Side-chain swaps in a minibinder against a putative Se/S carrier protein-like domain

The target is a putative Se/S carrier protein-like domain-containing protein from unclassified Nitrospinota; the sequence may cover only one domain. Its site spans a helix face, neighboring strands and loops, mixing hydrophobic and charged side chains.

Target: MIEENIALFISTHETLRAEKILKSENIDFKTVIKPRTITSECGFGLKFNSHYREKILIICKNNNLRLIGIFISIGKDIWKKIELN

Starting binder, 88 residues: SIEVKEMLVFTGIAKSGEVLEIYVGIPENGPALVSAEDPDARAYEIEAPVDTLEDARAAAFEALARVLGGKDEIESLEFNPDEVENFN

Folding the sequences together gives this model.
């Protein structure tokens, strides 16, 4: 069973920029409407398998992508932000 | 999470001359999420039912009006067919 990860970026424009970069790197992901249980605001996010988490972080750093964080589900409507250095 | 099947992009021009992009993310089921960036870099989002391009334009127009503070502040709103994203 694959753990759900959602990456959030500072804006929709940044999310789409991230999407294009990840697609060029052959990362398997889905663009999603952000669950409002992560934050009360609406928005878009990128959903991906935990397997790609480390590679996605490297790609984000190398491309100066404005990542807010990566969130994982730890219960019904409960999300944990993964610690980033 | 609700997967987005298609993303439509509109370009809005305010009477002030400001240029904004409005994104319409259409899921397989349920309302679209419409996102317009305000001048202070905050996203302004609304949900709207979207079945047609005309629906998407109407929703984009509403979001733009909210960002600009009224319909009278809108100079133009144009659909960008070259910017459409299809997922899958």
């Amino acid at each position: 069973m694959i753990e759900e990860n959602i990456a959030l970026f500072i804006s929709t424009h940044e999310t789409l920029r991230a999407e294009k970069i990840l697609k060029s790197e052959n990362i398997d992901f889905k663009t999603v409407i952000k669950p409002r249980t992560i934050t009360s605001e609406c928005g878009f996010g990128l959903k991906f398998n935990s397997h790609y988490r480390e590679k996605i972080l490297i790609i984000c750093k190398n491309n100066n992508l404005r990542l807010i964080g990566i969130f994982i589900s730890i219960g019904k409507d409960i999300w944990k932000k993964i610690e980033l250095n | 999470s609700i997967e987005v099947k298609e993303m439509l992009v509109f370009t809005g021009i305010a009477k002030s001359g400001e240029v904004l992009e409005i994104y319409v993310g259409i899921p397989e089921n349920g309302p679209a999420l419409v996102s317009a960036e305000d001048p202070d870099a905050r996203a302004y989002e609304i949900e709207a039912p979207v079945d047609t391009l005309e629906d998407a334009r109407a929703a984009a127009f509403e979001a733009l009006a909210r960002v600009l503070g009224g319909k009278d502040e809108i100079e133009s709103l144009e659909f960008n067919p070259d910017e459409v994203e299809n997922f899958n």

All structures and binding outcomes here are computed predictions, not measurements. Each round modifies, and is compared with, the best design so far. Residues belong to the binder unless marked as the target's.

1. Y23R and N88R. Strand residue Y23 packs against target T12, H13 and L16, while terminal N88 grazes target K30. Predicted affinity decreases sharply. R23 keeps target L16 and forms a salt bridge with target E19, and R88 makes no lasting contact. The new charge pair may be poor compensation for an aromatic ring lying against the helix.

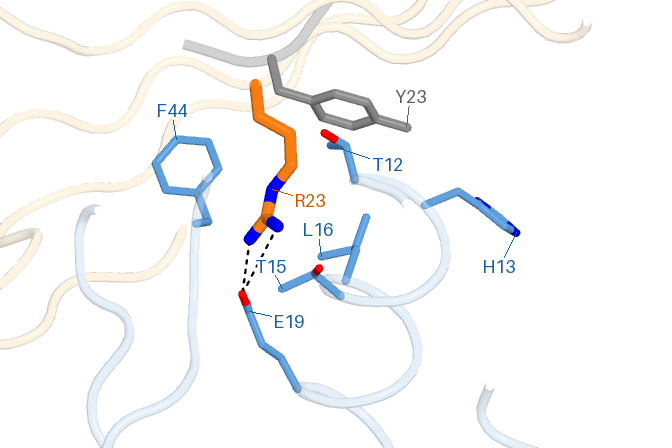
Y23R near target T12, H13, L16 and E19, with the old side chain gray, the new one orange and target residues blue. Each close-up shows one of several predicted models, with close polar atoms joined by dashes; the description keeps to bonds found in a majority of the models.

2. E3D and E37K. Loop residue E3 lies against target K30 and pairs with target K47; strand residue E37 touches target S11. The variant is predicted to bind far more weakly. The shorter D3 keeps the salt bridge but loses the packing, and K37 loses steady contact. Either loss could be responsible.

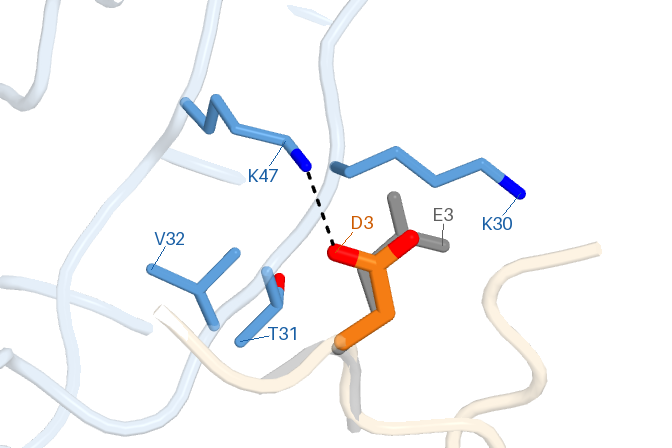
E3D near target K30 and K47.

3. I2T and F87A. I2 packs on target I33 and shares a backbone hydrogen bond with it; F87, in the last strand, rests on target E19 and T31. Predicted binding is essentially unchanged, and neither swap is kept. T2 preserves both interactions, whereas A87 has none, suggesting that the ring is dispensable. E85 also no longer sits near the like-charged target E19, which may offset a loss.

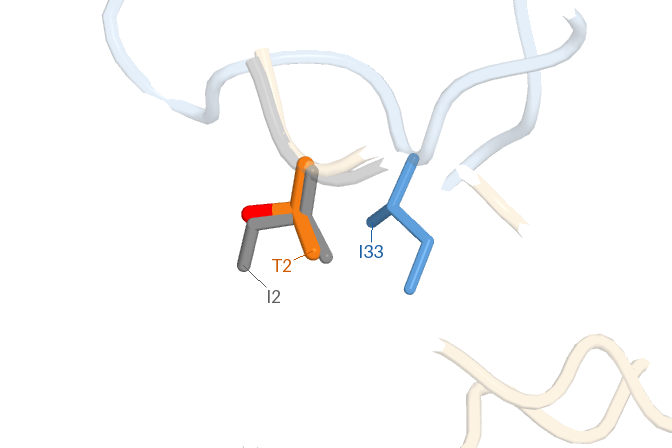
I2T beside target I33.

4. L33M and N88Q. Strand residue L33 covers target I33, C42, G43 and F44; N88 brushes target K30. The variant scores about level and is set aside. M33 retains all but target G43, Q88 remains peripheral, and E85 loses a salt bridge to target K23. Another flexible hydrophobic side chain apparently suits this patch.

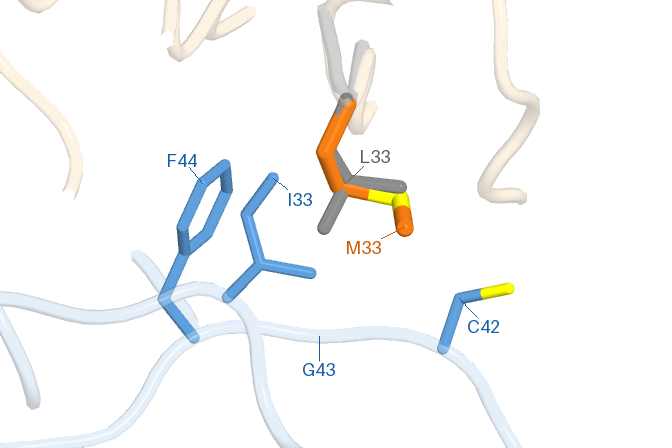
L33M against target I33, C42, G43 and F44.

5. V4F and P31L. V4 hydrogen-bonds backbone to backbone with target T31 and packs on target T31, V32 and F44; loop residue P31 scarcely reaches target I33. The pair is computed to be strongly unfavorable. No reliable binding pose emerges, so new contacts cannot be assigned. Phenylalanine may overfill the valine's space, or losing proline may disturb its loop.

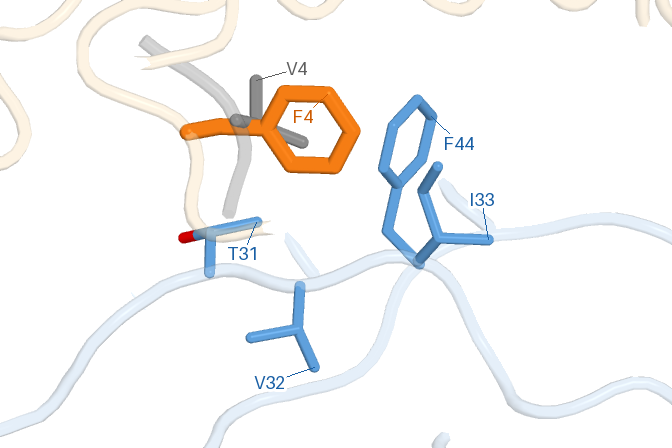
V4F with target T31, V32, I33 and F44.

6. E6K and P39R. Neither E6, in the first strand, nor loop residue P39 touches the target steadily. Predicted affinity increases, and both swaps are carried forward. The new side chains make no steady contact either. Instead, D40 gains a hydrogen bond to target H13 and R42 one to the backbone of target C42, while S35 loses its bond to target T12. The benefit seems indirect, perhaps through altered loop shape or charge.

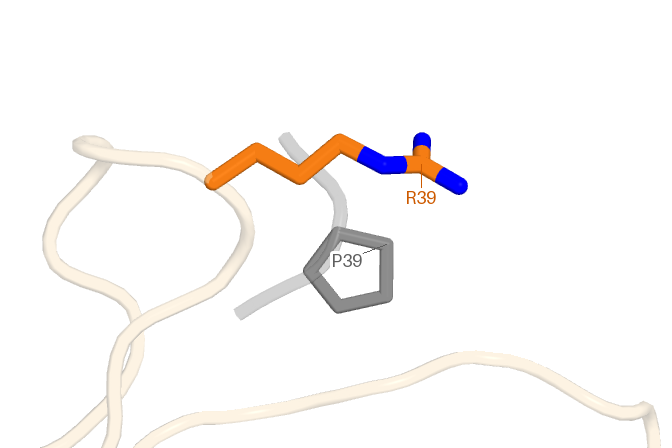
P39R, with the old binder laid onto the new pose and no target residue close enough to draw.

7. I2V and L33Y. I2 engages target I33 through backbone and side chain, and L33 spans target I33, C42, G43 and F44. These swaps are predicted to impair binding. V2 keeps its contacts, but Y33 reaches only target I33 and F44, and the D40 and R42 hydrogen bonds disappear. A rigid, polar-tipped ring probably fits here less well than leucine or methionine.

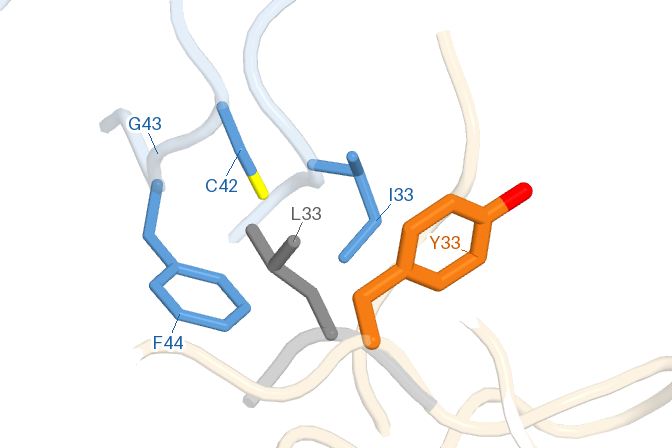
L33Y against target I33, C42, G43 and F44.

8. G30H and E85R. Loop residue G30 has no steady contact; strand residue E85 now pairs with target K20 but lies near the negative target E19. The variant is predicted to bind more tightly and becomes the best design so far. R85 forms a salt bridge with target E19, packs on target L16 and hydrogen-bonds to its backbone, although D40 loses target H13. Since H30 makes no steady contact, turning repulsion into attraction at position 85 is the likelier explanation.

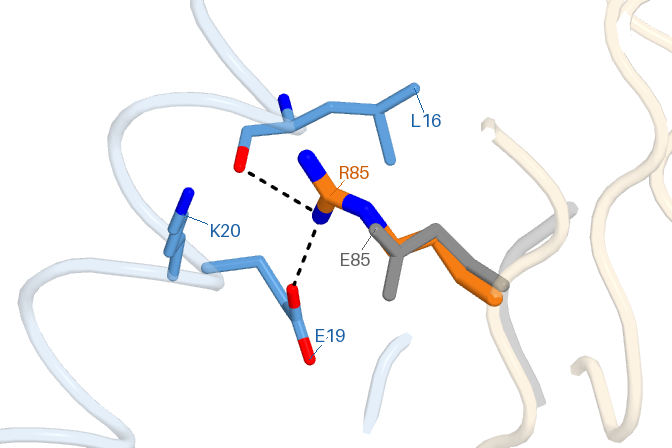
E85R near target L16, E19 and K20.

9. E37Y and N86D. E37 now hydrogen-bonds to the target T12 side chain and the backbones of target T12 and H13; N86 skims target K23. The variant scores far below the best design so far. Y37 keeps the bonds to target T12 but not H13, and D86 stays marginal. M7 also loses target L16, and Y23 loses target H13. A carboxylate may suit the exposed backbone NH groups at this helix's start better than a phenol does.

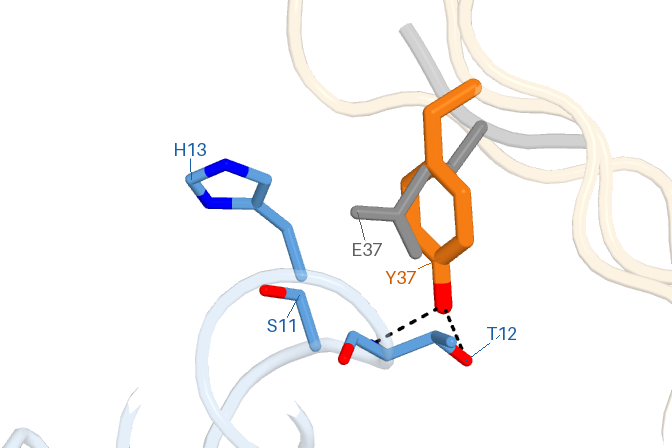
E37Y near target S11, T12 and H13.

10. H30Y and F87W. H30 lacks steady target contact, while F87 packs on target E19 and T31. Together the swaps are predicted to impair binding severely. Neither new ring engages the target, and R85 loses its hydrogen bond to target L16. Because alanine was tolerated at position 87, lost packing alone is an unlikely cause; added bulk at either position may shift the pose.

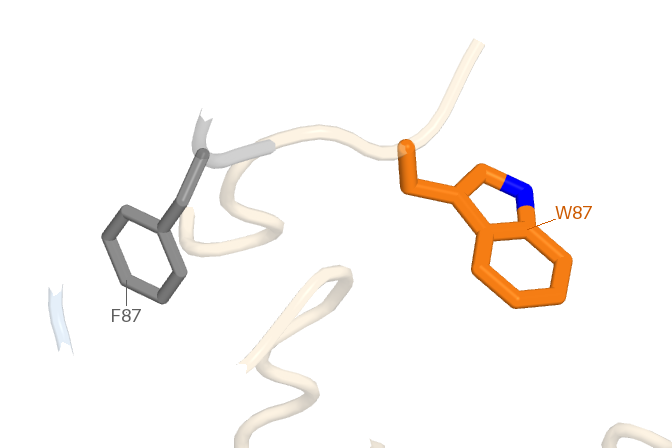
F87W, with the old binder laid onto the new pose and no target residue close enough to draw.

11. Y23H and E37R. Y23 lies on target T12, H13 and L16, and E37 hydrogen-bonds to the first two. Predicted affinity decreases greatly. H23 no longer reaches target H13, and R37 packs on that residue without the glutamate's hydrogen bonds. M7 and R85 also lose interactions with target L16. A new bond from E45 to target T12 apparently cannot replace this hold on the helix.

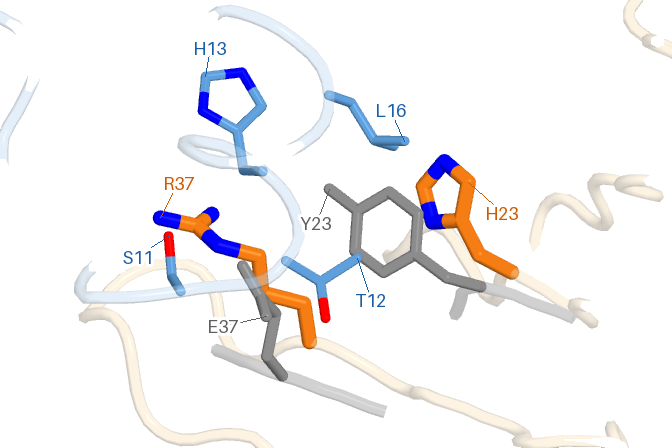
Y23H and E37R near target S11, T12, H13 and L16.

12. E45K and N88Q. Strand residue E45 packs on target C42, and the N88 backbone now hydrogen-bonds to target K30. The computed outcome is neutral, so neither swap is adopted. K45 touches target C42 and G43, Q88 loses its contact, and D40 reaches target I10 and S11. Position 45 seems to accept either charge, plausibly because both side chains can pack through their aliphatic stems.

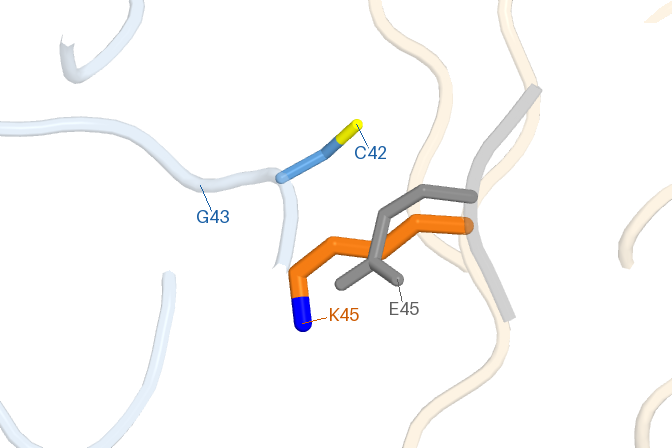
E45K beside target C42 and G43.

13. G25H and P27S. Strand residue G25 only just meets target F44, as loop residue P27 does target I33. The combination is computed to be highly unfavorable. S27 stays marginal, while H25 packs on target F44 and both V4 and M7 lose it; Y23 also loses target H13. Glycine probably leaves room for its neighbors to pack, though removing proline may contribute.

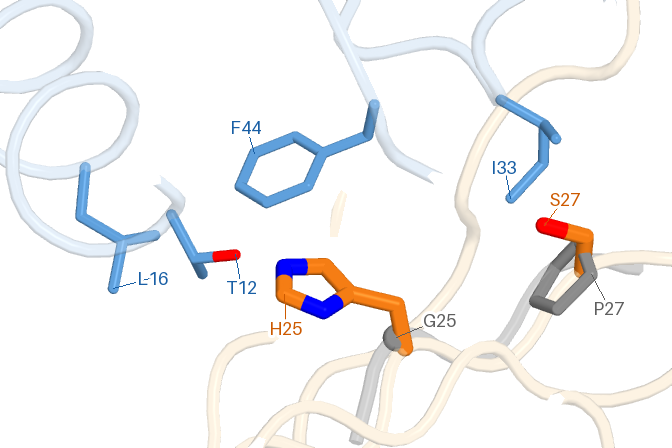
G25H and P27S with target T12, L16, I33 and F44.

14. S35I and A41Y. These strand residues make glancing contacts, S35 with target T12 and F44, and A41 with target I10 and S11. Predicted affinity hardly moves, and the swaps are dropped. I35 packs on target G43 and F44, and Y41 on target I10 and S11. There is apparently room for larger side chains, but the added packing brings no computed gain.

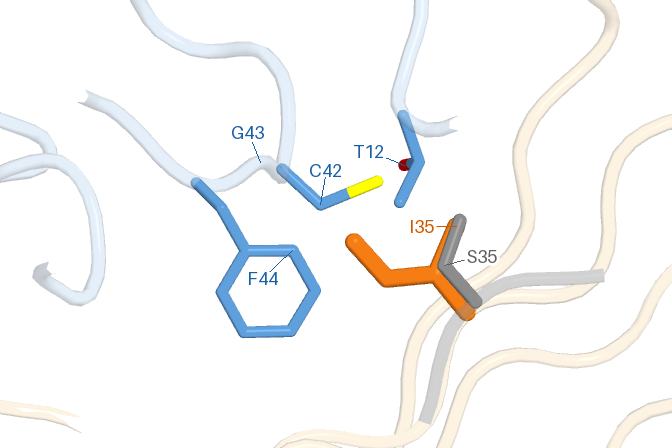
S35I near target T12, C42, G43 and F44.

15. E21R and A43S. Both positions lie in strands, without steady target contact. The variant scores above the best design so far and replaces it. R21 and S43 also stay out of contact, so the interface does not explain the gain. As in rounds 6 and 8, a glutamate becomes basic, hinting at a broader effect of binder charge.

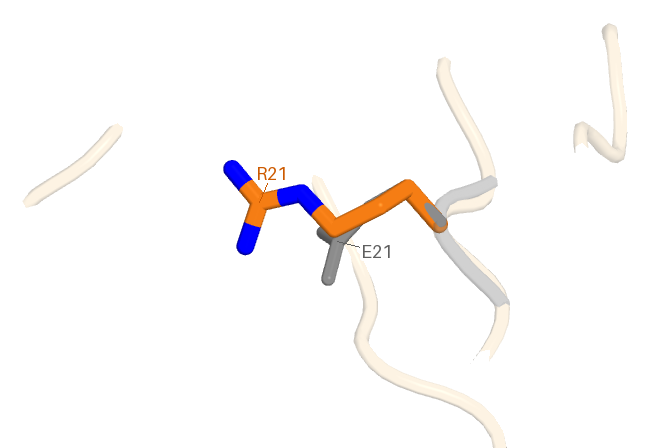
E21R, with no target residue close enough to draw.

16. E37N and F87N. E37 packs on target S11 and T12 and hydrogen-bonds to target T12 and H13; F87 rests on target E19 and T31. The variant is predicted to bind much more weakly. Both asparagines make only faint contacts, and M7 and Y23 again lose target L16 and H13, respectively. Given the tolerated F87A, the shorter, uncharged N37 is the stronger suspect.

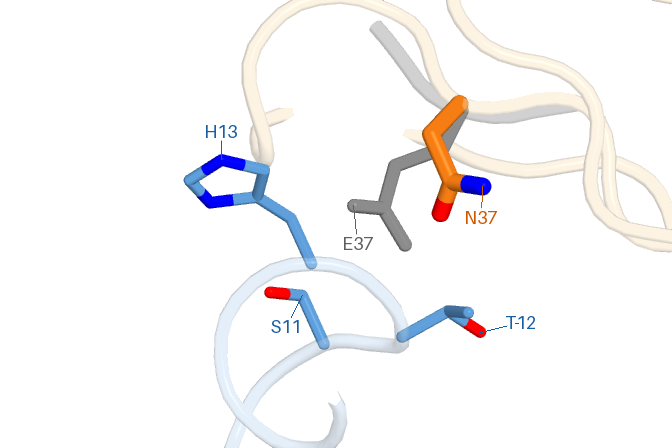
E37N near target S11, T12 and H13.

The overall best design comes from round 15 and carries E6K, E21R, G30H, P39R, A43S and E85R. It scores far above the start, with a confidently predicted interface. None of these six residues is among its steady contacts, not even R85, so the round 8 salt bridge is uncertain.

Final binder: SIEVKKMLVFTGIAKSGEVLRIYVGIPENHPALVSAEDRDARSYEIEAPVDTLEDARAAAFEALARVLGGKDEIESLEFNPDEVRNFN

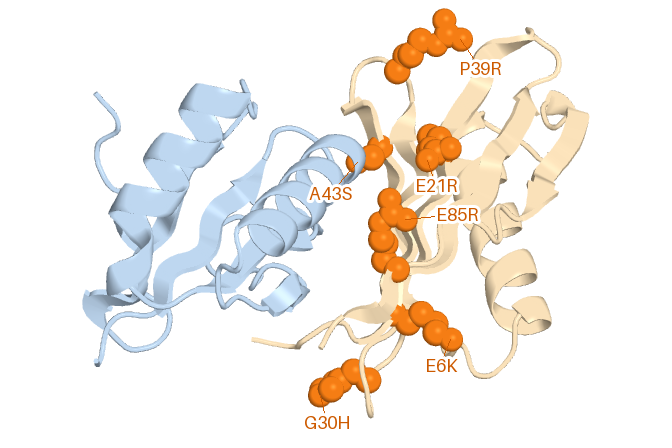
The final complex, with the target pale blue, the binder pale orange and side chains differing from the start as orange spheres.

The predictions favor an N-terminal segment that pairs, through the backbones of residues 2 and 4, with target I33 and T31, while E3 reaches target K30 and K47. Around target F44, they favor compact V4, hydrophobic M7, leucine or methionine at position 33, and glycine at 25. On the target helix, they favor Y23 across T12, H13 and L16, and a glutamate at binder position 37 bonding to target T12 and H13; every variant replacing either residue scores far lower.

Positions 2, 35, 41, 45 and 88 appear more tolerant, and basic residues in place of glutamates 6, 21 and 85 accompany the predicted gains. The predictions disfavor bulky rings at positions 4, 25 and 33, and possibly tryptophan at 87. Because all swaps come in pairs, these single-position preferences remain inferences.